# Editing a nanobody against an actinomycete NAD(P)-binding domain-containing protein

The target, an NAD(P)-binding domain-containing protein from Actinomycetes: MSDTITIIGLGPMGQAMARAFVDAGHPVTVWNRTRSRADGLTGVTVADSVEGALAAGDIIVLSLTHYDAMYDILGPYRSRLMGKTLVNLSSDTPDRTREAAEWARAQGASFVTGGVMVPAPMIGTDSAYVY

The starting nanobody, numbered sequentially along its chain: QVQLQESGGGLVQAGGSLRLSCAASGRTSFNRAMGWFRQAPGKEREFVAAINLDDGKRYDADSVKGRFAISRDNAKNTVYLQMNSLKPEDTAVYYCAAKLSRTTISEAQYYFYWGQGTQVTVSS

In silico complex, binder last:
Amino acid sequence: MSDTITIIGLGPMGQAMARAFVDAGHPVTVWNRTRSRADGLTGVTVADSVEGALAAGDIIVLSLTHYDAMYDILGPYRSRLMGKTLVNLSSDTPDRTREAAEWARAQGASFVTGGVMVPAPMIGTDSAYVY
Amino acid sequence: QVQLQESGGGLVQAGGSLRLSCAASGRTSFNRAMGWFRQAPGKEREFVAAINLDDGKRYDADSVKGRFAISRDNAKNTVYLQMNSLKPEDTAVYYCAAKLSRTTISEAQYYFYWGQGTQVTVSS
């Protein structure tokens, strides 16, 4: 059974992750504040709202510039995070990252930093690994 | 975690003044804004005032503009709400709240940390 993936944020890493998960056979939903960033992504479902995006996936990949964006996007829907796994690809200080993890866990979500994610070009190869 | 403790509520005659305080403790360096909301019986919680903790910019609801002023202690994680020219319509439980981002300052759903509230009662 393939995990259901939602990707929030469609900068270059988010788009690369979406393609890689689709190629690996996962159901993928995407959402981005600027919807046109989803143009040209094939094999994905484009959500019309954050709430719909969260409903669609068990694993929520956050490809955002700063953790402030995570709080602004997810904050109104924090009750929808129970049981989700949040994979945060955003960069910030170790202290800021720990606060974000505490925030996510308070909602009943698992929180994983991007250090465990494989870059999209390496997904599906024997040389793929997480650092 | 952040804990917020309100104080300064009470009973006051119409036209009077009160000053509310909200002391923040814990991992407060990540709060980007703090604000005040209020809820009267049978009504929805409404925005009162907020301050951006990075640049000090202040925001207030139209219903309190010119009468209430938010401020902060430069050395402390404490914000104040000075309430002047109080009206019976200001009677409510006042809640202090803090958020981890700077945007959408007037909307309660973006505030993560909340105090337990302090009662303000304005008699006619």

Every structure here, and every gain, loss or tie, is a computed estimate rather than a measurement.

## 1. Candidate Y113G

The edit Y113G, in the binder's CDR3 loop, leaves predicted binding about the same. Neither version has a reliable placement on the target, so contacts cannot explain why removing the ring matters so little. The starting design remains the running best.

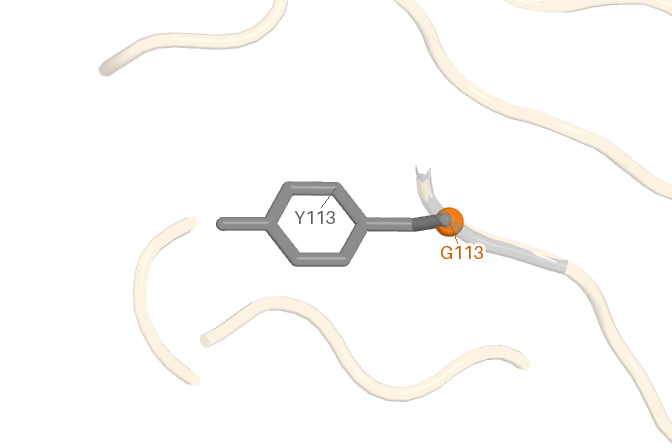
Y113G, with the old binder laid onto the new pose; close-ups show old side chains in gray, new ones in orange and target residues in blue, though none is near enough here. In every panel, a dashed line is a polar contact in that particular model; some don't hold up in repeat predictions, and the text doesn't count them.

## 2. Candidate S101F and Y110W

With S101F and Y110W in CDR3, the binder comes out behind in the prediction. Both edits add aromatic bulk, but its position on the target stays uncertain, leaving no contacts to interpret. Neither is kept.

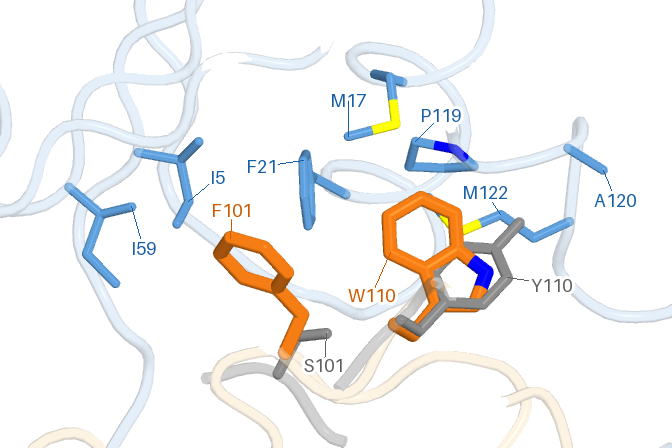
S101F and Y110W, with the old binder laid onto the new pose, and target residues including Met17, Phe21 and Met122.

## 3. Candidate L100S and S101D

The CDR3 edits L100S and S101D are predicted to impair binding. They make the loop more polar and add a negative charge, though without a trustworthy complex the cause is unclear. Both are dropped.

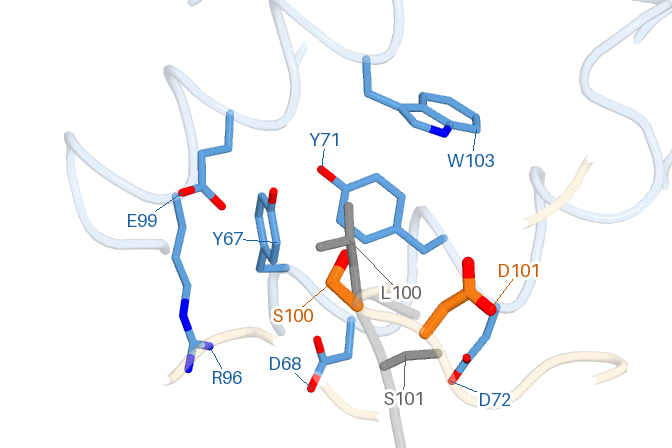
L100S and S101D, with target residues including Asp68, Tyr71, Asp72 and Arg96.

## 4. Candidate Y111R

Carrying Y111R, the nanobody is predicted to bind more weakly. A flexible cation replaces an aromatic ring in CDR3, again with no dependable contacts to explain the result. The starting design stands.

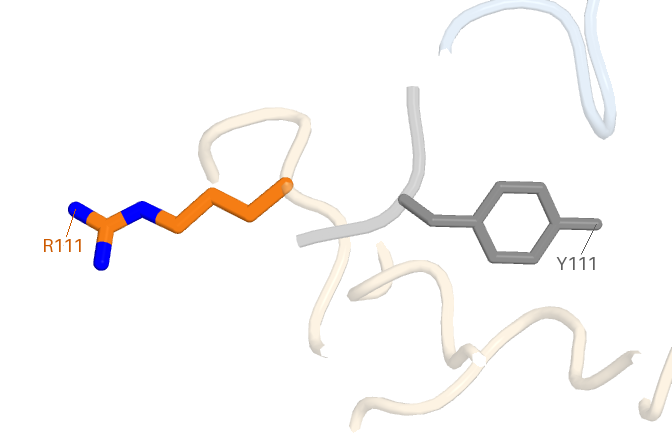
Y111R, with the old binder laid onto the new pose and no target residue near enough to draw.

## 5. Candidate F112L

F112L, also in CDR3, is predicted to improve binding. The binder now takes up a well-defined position, with its Leu112 resting against target Gly75 and Trp103 and its backbone hydrogen bonding to target Arg78.

Glycine has no side chain, so a partner can approach the helix closely at Gly75. Leucine may fit that spot better than the larger, rigid phenylalanine ring, although there are no reliable earlier contacts for comparison. This candidate becomes the running best.

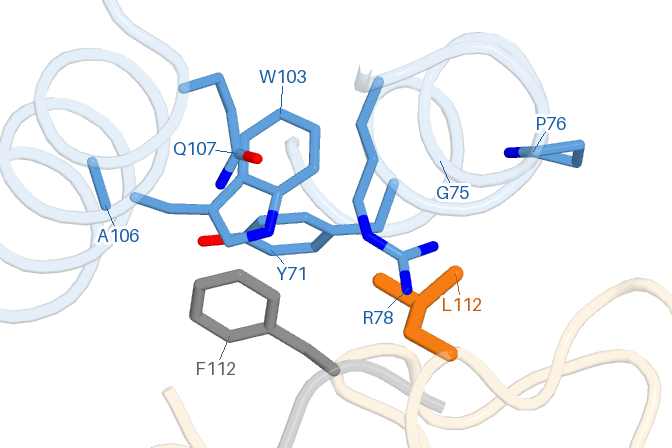
F112L, with target residues including Gly75, Arg78 and Trp103.

## 6. Candidate F30N and L100F

Pairing F30N in CDR1 with L100F in CDR3 gives a predicted tie. Binder Phe30 lies against target Glu99 and Glu102, whereas the smaller Asn30 reaches only Glu99. At binder position 100, phenylalanine meets target Tyr71 and Trp103 just as leucine does.

Elsewhere, binder Lys99 gains a salt bridge to target Asp72, while binder Leu112 loses touch with Trp103. These changes may cancel out, and the running best stays.

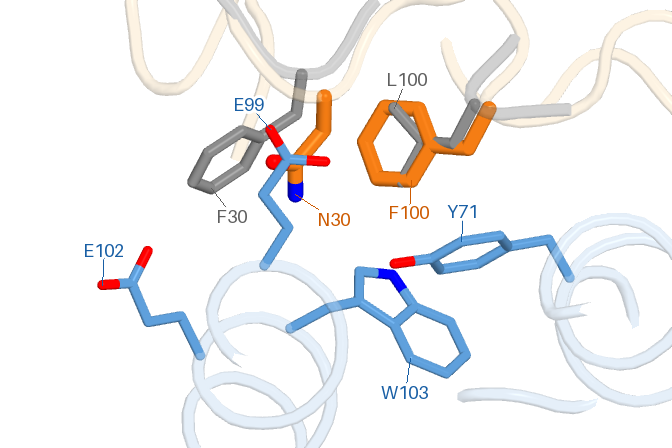
L100F and F30N, with target Tyr71, Glu99, Glu102 and Trp103.

## 7. Candidate F30M and D54S

F30M and D54S together make little difference to predicted binding. The binder's flexible Met30 keeps target Glu99 and trades Glu102 for the rings of Tyr71 and Trp103. Position 54, in CDR2, has no lasting target contact with either side chain. The salt bridge from binder Lys99 to target Asp72 appears again, but the new contacts bring no net advantage, and neither edit is carried forward.

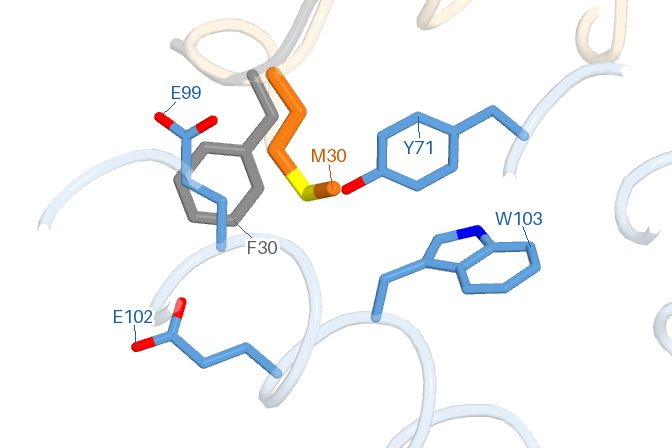
F30M, with target Tyr71, Glu99, Glu102 and Trp103.

## 8. Candidate S106T

S106T comes out level with the running best in the prediction. Neither serine nor threonine at this CDR3 position steadily engages the target, which probably explains why the extra methyl group is tolerated. Binder Lys99 again pairs with target Asp72, so that bridge seems insufficient by itself to bring a gain. The edit is set aside.

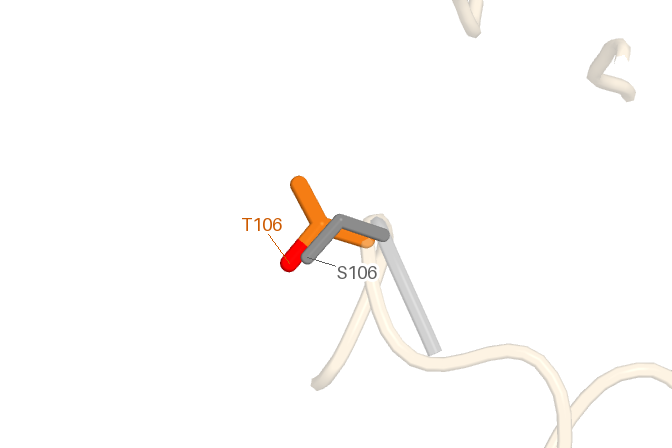
S106T, with no target residue near enough to draw.

## 9. Candidate R32D and L112D

R32D in CDR1 and L112D in CDR3 are predicted to impair binding severely. In the running best, binder Arg32 forms a salt bridge with target Glu99, despite lying near the target's positive Arg96. Binder Leu112 covers target Gly75 and Trp103.

With both aspartates, the binder no longer docks convincingly. Asp32 may repel Glu99, and Asp112 would put a charge against a nonpolar surface. Either could be responsible, and both are discarded.

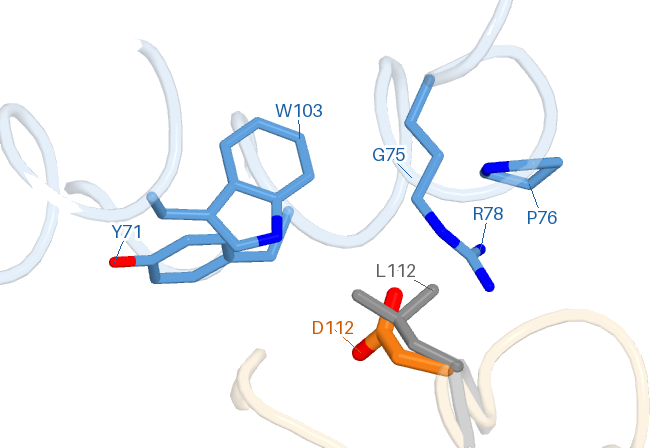
L112D, laid onto the earlier design's pose, with target residues including Gly75, Arg78 and Trp103.

## 10. Candidate F30I and L100P

With F30I and L100P, the binder comes out far ahead in the prediction. Its residue 30 moves from target Glu99 and Glu102 to Tyr71 and Trp103, more natural neighbors for a hydrocarbon side chain. Binder Pro100 gives up Trp103, keeps Tyr71 and adds a backbone hydrogen bond to target Arg96. Target Asp72 also gains a salt bridge from binder Lys99 and close contact with binder Thr104.

Proline restricts the backbone and may hold CDR3 in a shape that suits these contacts, while isoleucine takes over at Trp103. The edits arrive together, so the credit belongs to the pair. Both join Leu112 in the running best.

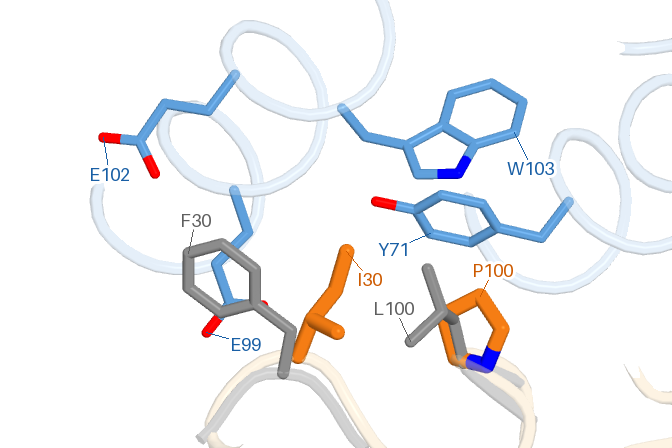
L100P and F30I, with target Tyr71, Glu99, Glu102 and Trp103.

## 11. Candidate S101T

The S101T candidate is predicted to bind much more weakly. Binder Ser101 nestles against target Asp68 and hydrogen bonds to Asp72, but with threonine the complex becomes uncertain. The hydroxyl is still there, so the likely trouble is the added methyl group, which could crowd the helix or distort the loop. Serine stays.

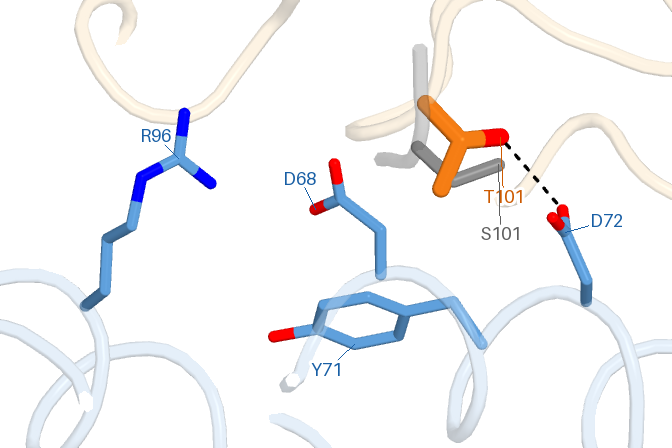
S101T, with target Asp68, Tyr71, Asp72 and Arg96.

## 12. Candidate I30F and T104Y

Combining I30F with the CDR3 edit T104Y is predicted to impair binding. The restored binder Phe30 keeps target Trp103 but exchanges Tyr71 for Glu102. Binder Tyr104 still touches target Asp72, without the hydrogen bond that threonine makes.

The binder also loses the bond from its Pro100 to target Arg96 and the close fit of its Arg102 against target Asp68. A new hydrogen bond from binder Tyr113 to target Trp103 apparently cannot compensate. The larger rings may displace the loops, and neither is kept.

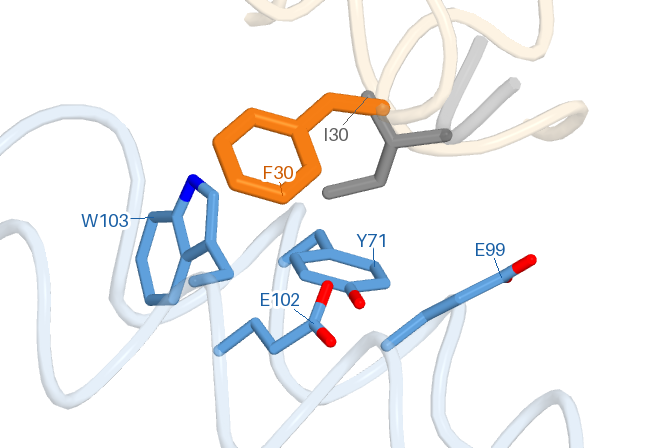
I30F, with target Tyr71, Glu99, Glu102 and Trp103.

## 13. Candidate S106T and L112T

The binder with S106T and L112T is predicted to bind more tightly. Its residue 106 still has no regular partner, and its Thr112 retains target Gly75 while losing Trp103 and the backbone bond to Arg78. Neighboring binder Tyr113 now leans on Arg78 and hydrogen bonds to Trp103. Binder Arg102 and Thr104 sit less snugly against target Asp68 and Asp72, respectively.

A smaller residue 112 may let Tyr113 settle in, though this mix of gains and losses does not fully explain the result. S106T alone is neutral in candidate 8, which points toward L112T, but that comparison uses a different background. Both edits enter the running best.

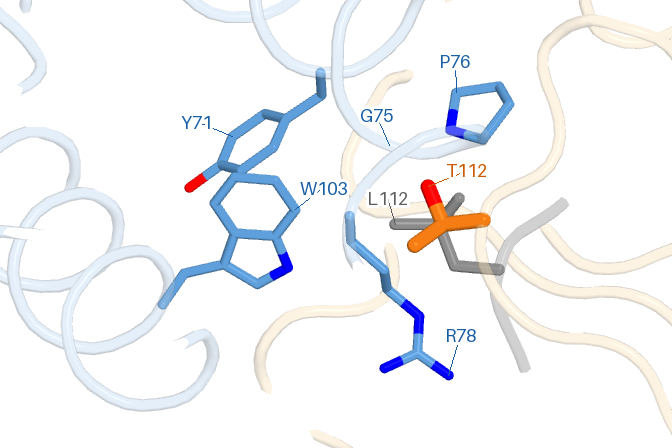
L112T, with target residues including Gly75, Arg78 and Trp103.

## 14. Candidate P100S and T112A

P100S and T112A put the binder far behind in the prediction. Its Pro100 meets target Tyr71 and Arg96 in the running best, and its Thr112 meets Gly75, whereas the edited binder finds no convincing position. Serine may loosen the loop, and alanine may offer too little surface. The effects cannot be separated, and both edits are rejected.

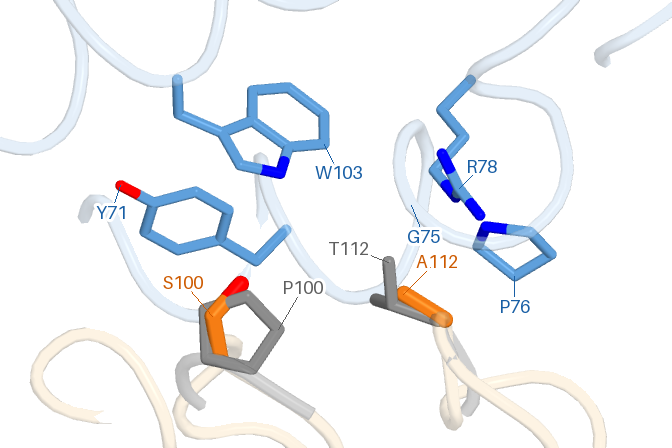
T112A and P100S, laid onto the earlier design's pose, with target residues including Tyr71, Gly75 and Trp103.

## 15. Candidate S101V

S101V is predicted to impair binding sharply. Valine lacks the hydroxyl that binder Ser101 offers target Asp72, and the binder's placement becomes unreliable. Like threonine, valine branches close to the backbone, so the two results suggest that space beside target Asp68 is tight. The running best is unchanged.

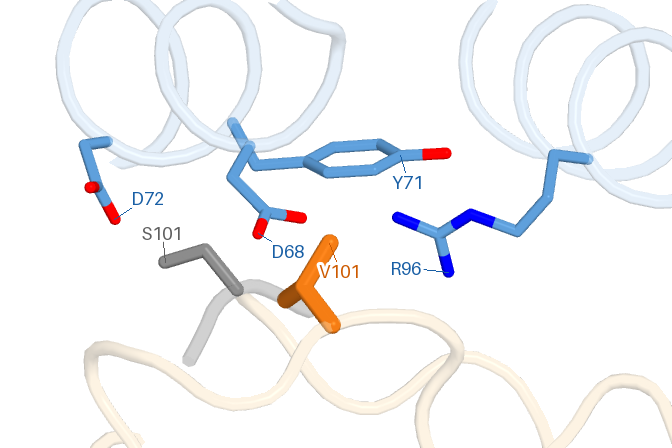
S101V, with target Asp68, Tyr71, Asp72 and Arg96.

## 16. Candidate S101P and R102Q

With S101P and R102Q in CDR3, the nanobody is predicted to bind far more weakly, and no credible complex emerges. Proline removes the hydroxyl that bonds to target Asp72 and constrains the backbone. Glutamine gives up binder Arg102's salt bridge to target Asp68, although it would also ease any repulsion from target Arg96. Either edit could account for the loss, and neither is kept.

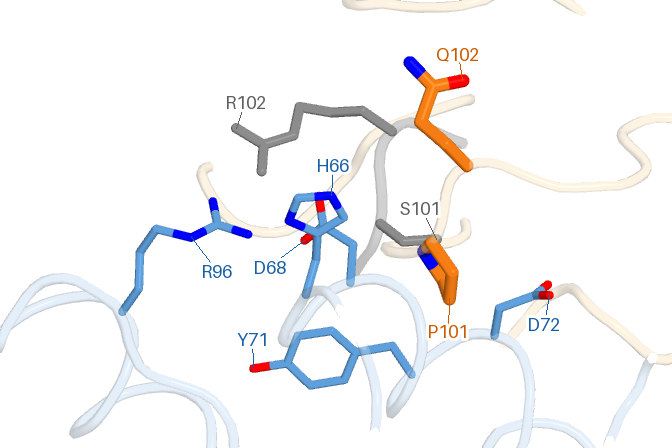
S101P and R102Q, with target His66, Asp68, Tyr71, Asp72 and Arg96.

## The final design and what the target favors

The overall best is candidate 13: QVQLQESGGGLVQAGGSLRLSCAASGRTSINRAMGWFRQAPGKEREFVAAINLDDGKRYDADSVKGRFAISRDNAKNTVYLQMNSLKPEDTAVYYCAAKPSRTTITEAQYYTYWGQGTQVTVSS

It differs from the start by F30I, L100P, S106T and F112T, and it comes out far ahead in the prediction. Confidence in its modelled interface is moderate.

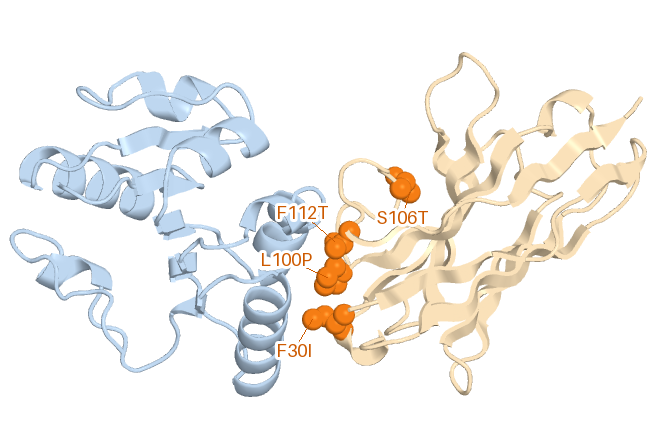
The final complex, with the target in pale blue, the binder in pale orange and side chains that differ from the start as orange spheres.

The predictions favor a CDR3 that meets the target's helical Asp68 and Asp72 with positive charges and small hydroxyl side chains. Binder Arg102 pairs with Asp68 and binder Lys99 with Asp72, which also takes hydrogen bonds from binder Ser101, Thr103 and Thr104 and contact from binder Tyr110. In CDR1, Arg27 and Arg32 form salt bridges with target Glu102 and Glu99, respectively.

Around target Tyr71, Gly75 and Trp103, the predictions favor compact side chains: binder Ile30 and Pro100 as a pair, and threonine or leucine rather than phenylalanine at 112. In the final model, Ile30 touches target Glu99 and Trp103, Pro100 engages target Tyr71 and Arg96, and binder Tyr113 spans target Arg78 and Trp103.

The clearest thing to avoid is replacing binder Ser101, where even threonine carries a large predicted cost. On the less specific evidence of paired edits, the predictions also disfavor aspartates at binder positions 32 and 112, aromatic rings at 30 and 104, and serine at 100 combined with alanine at 112.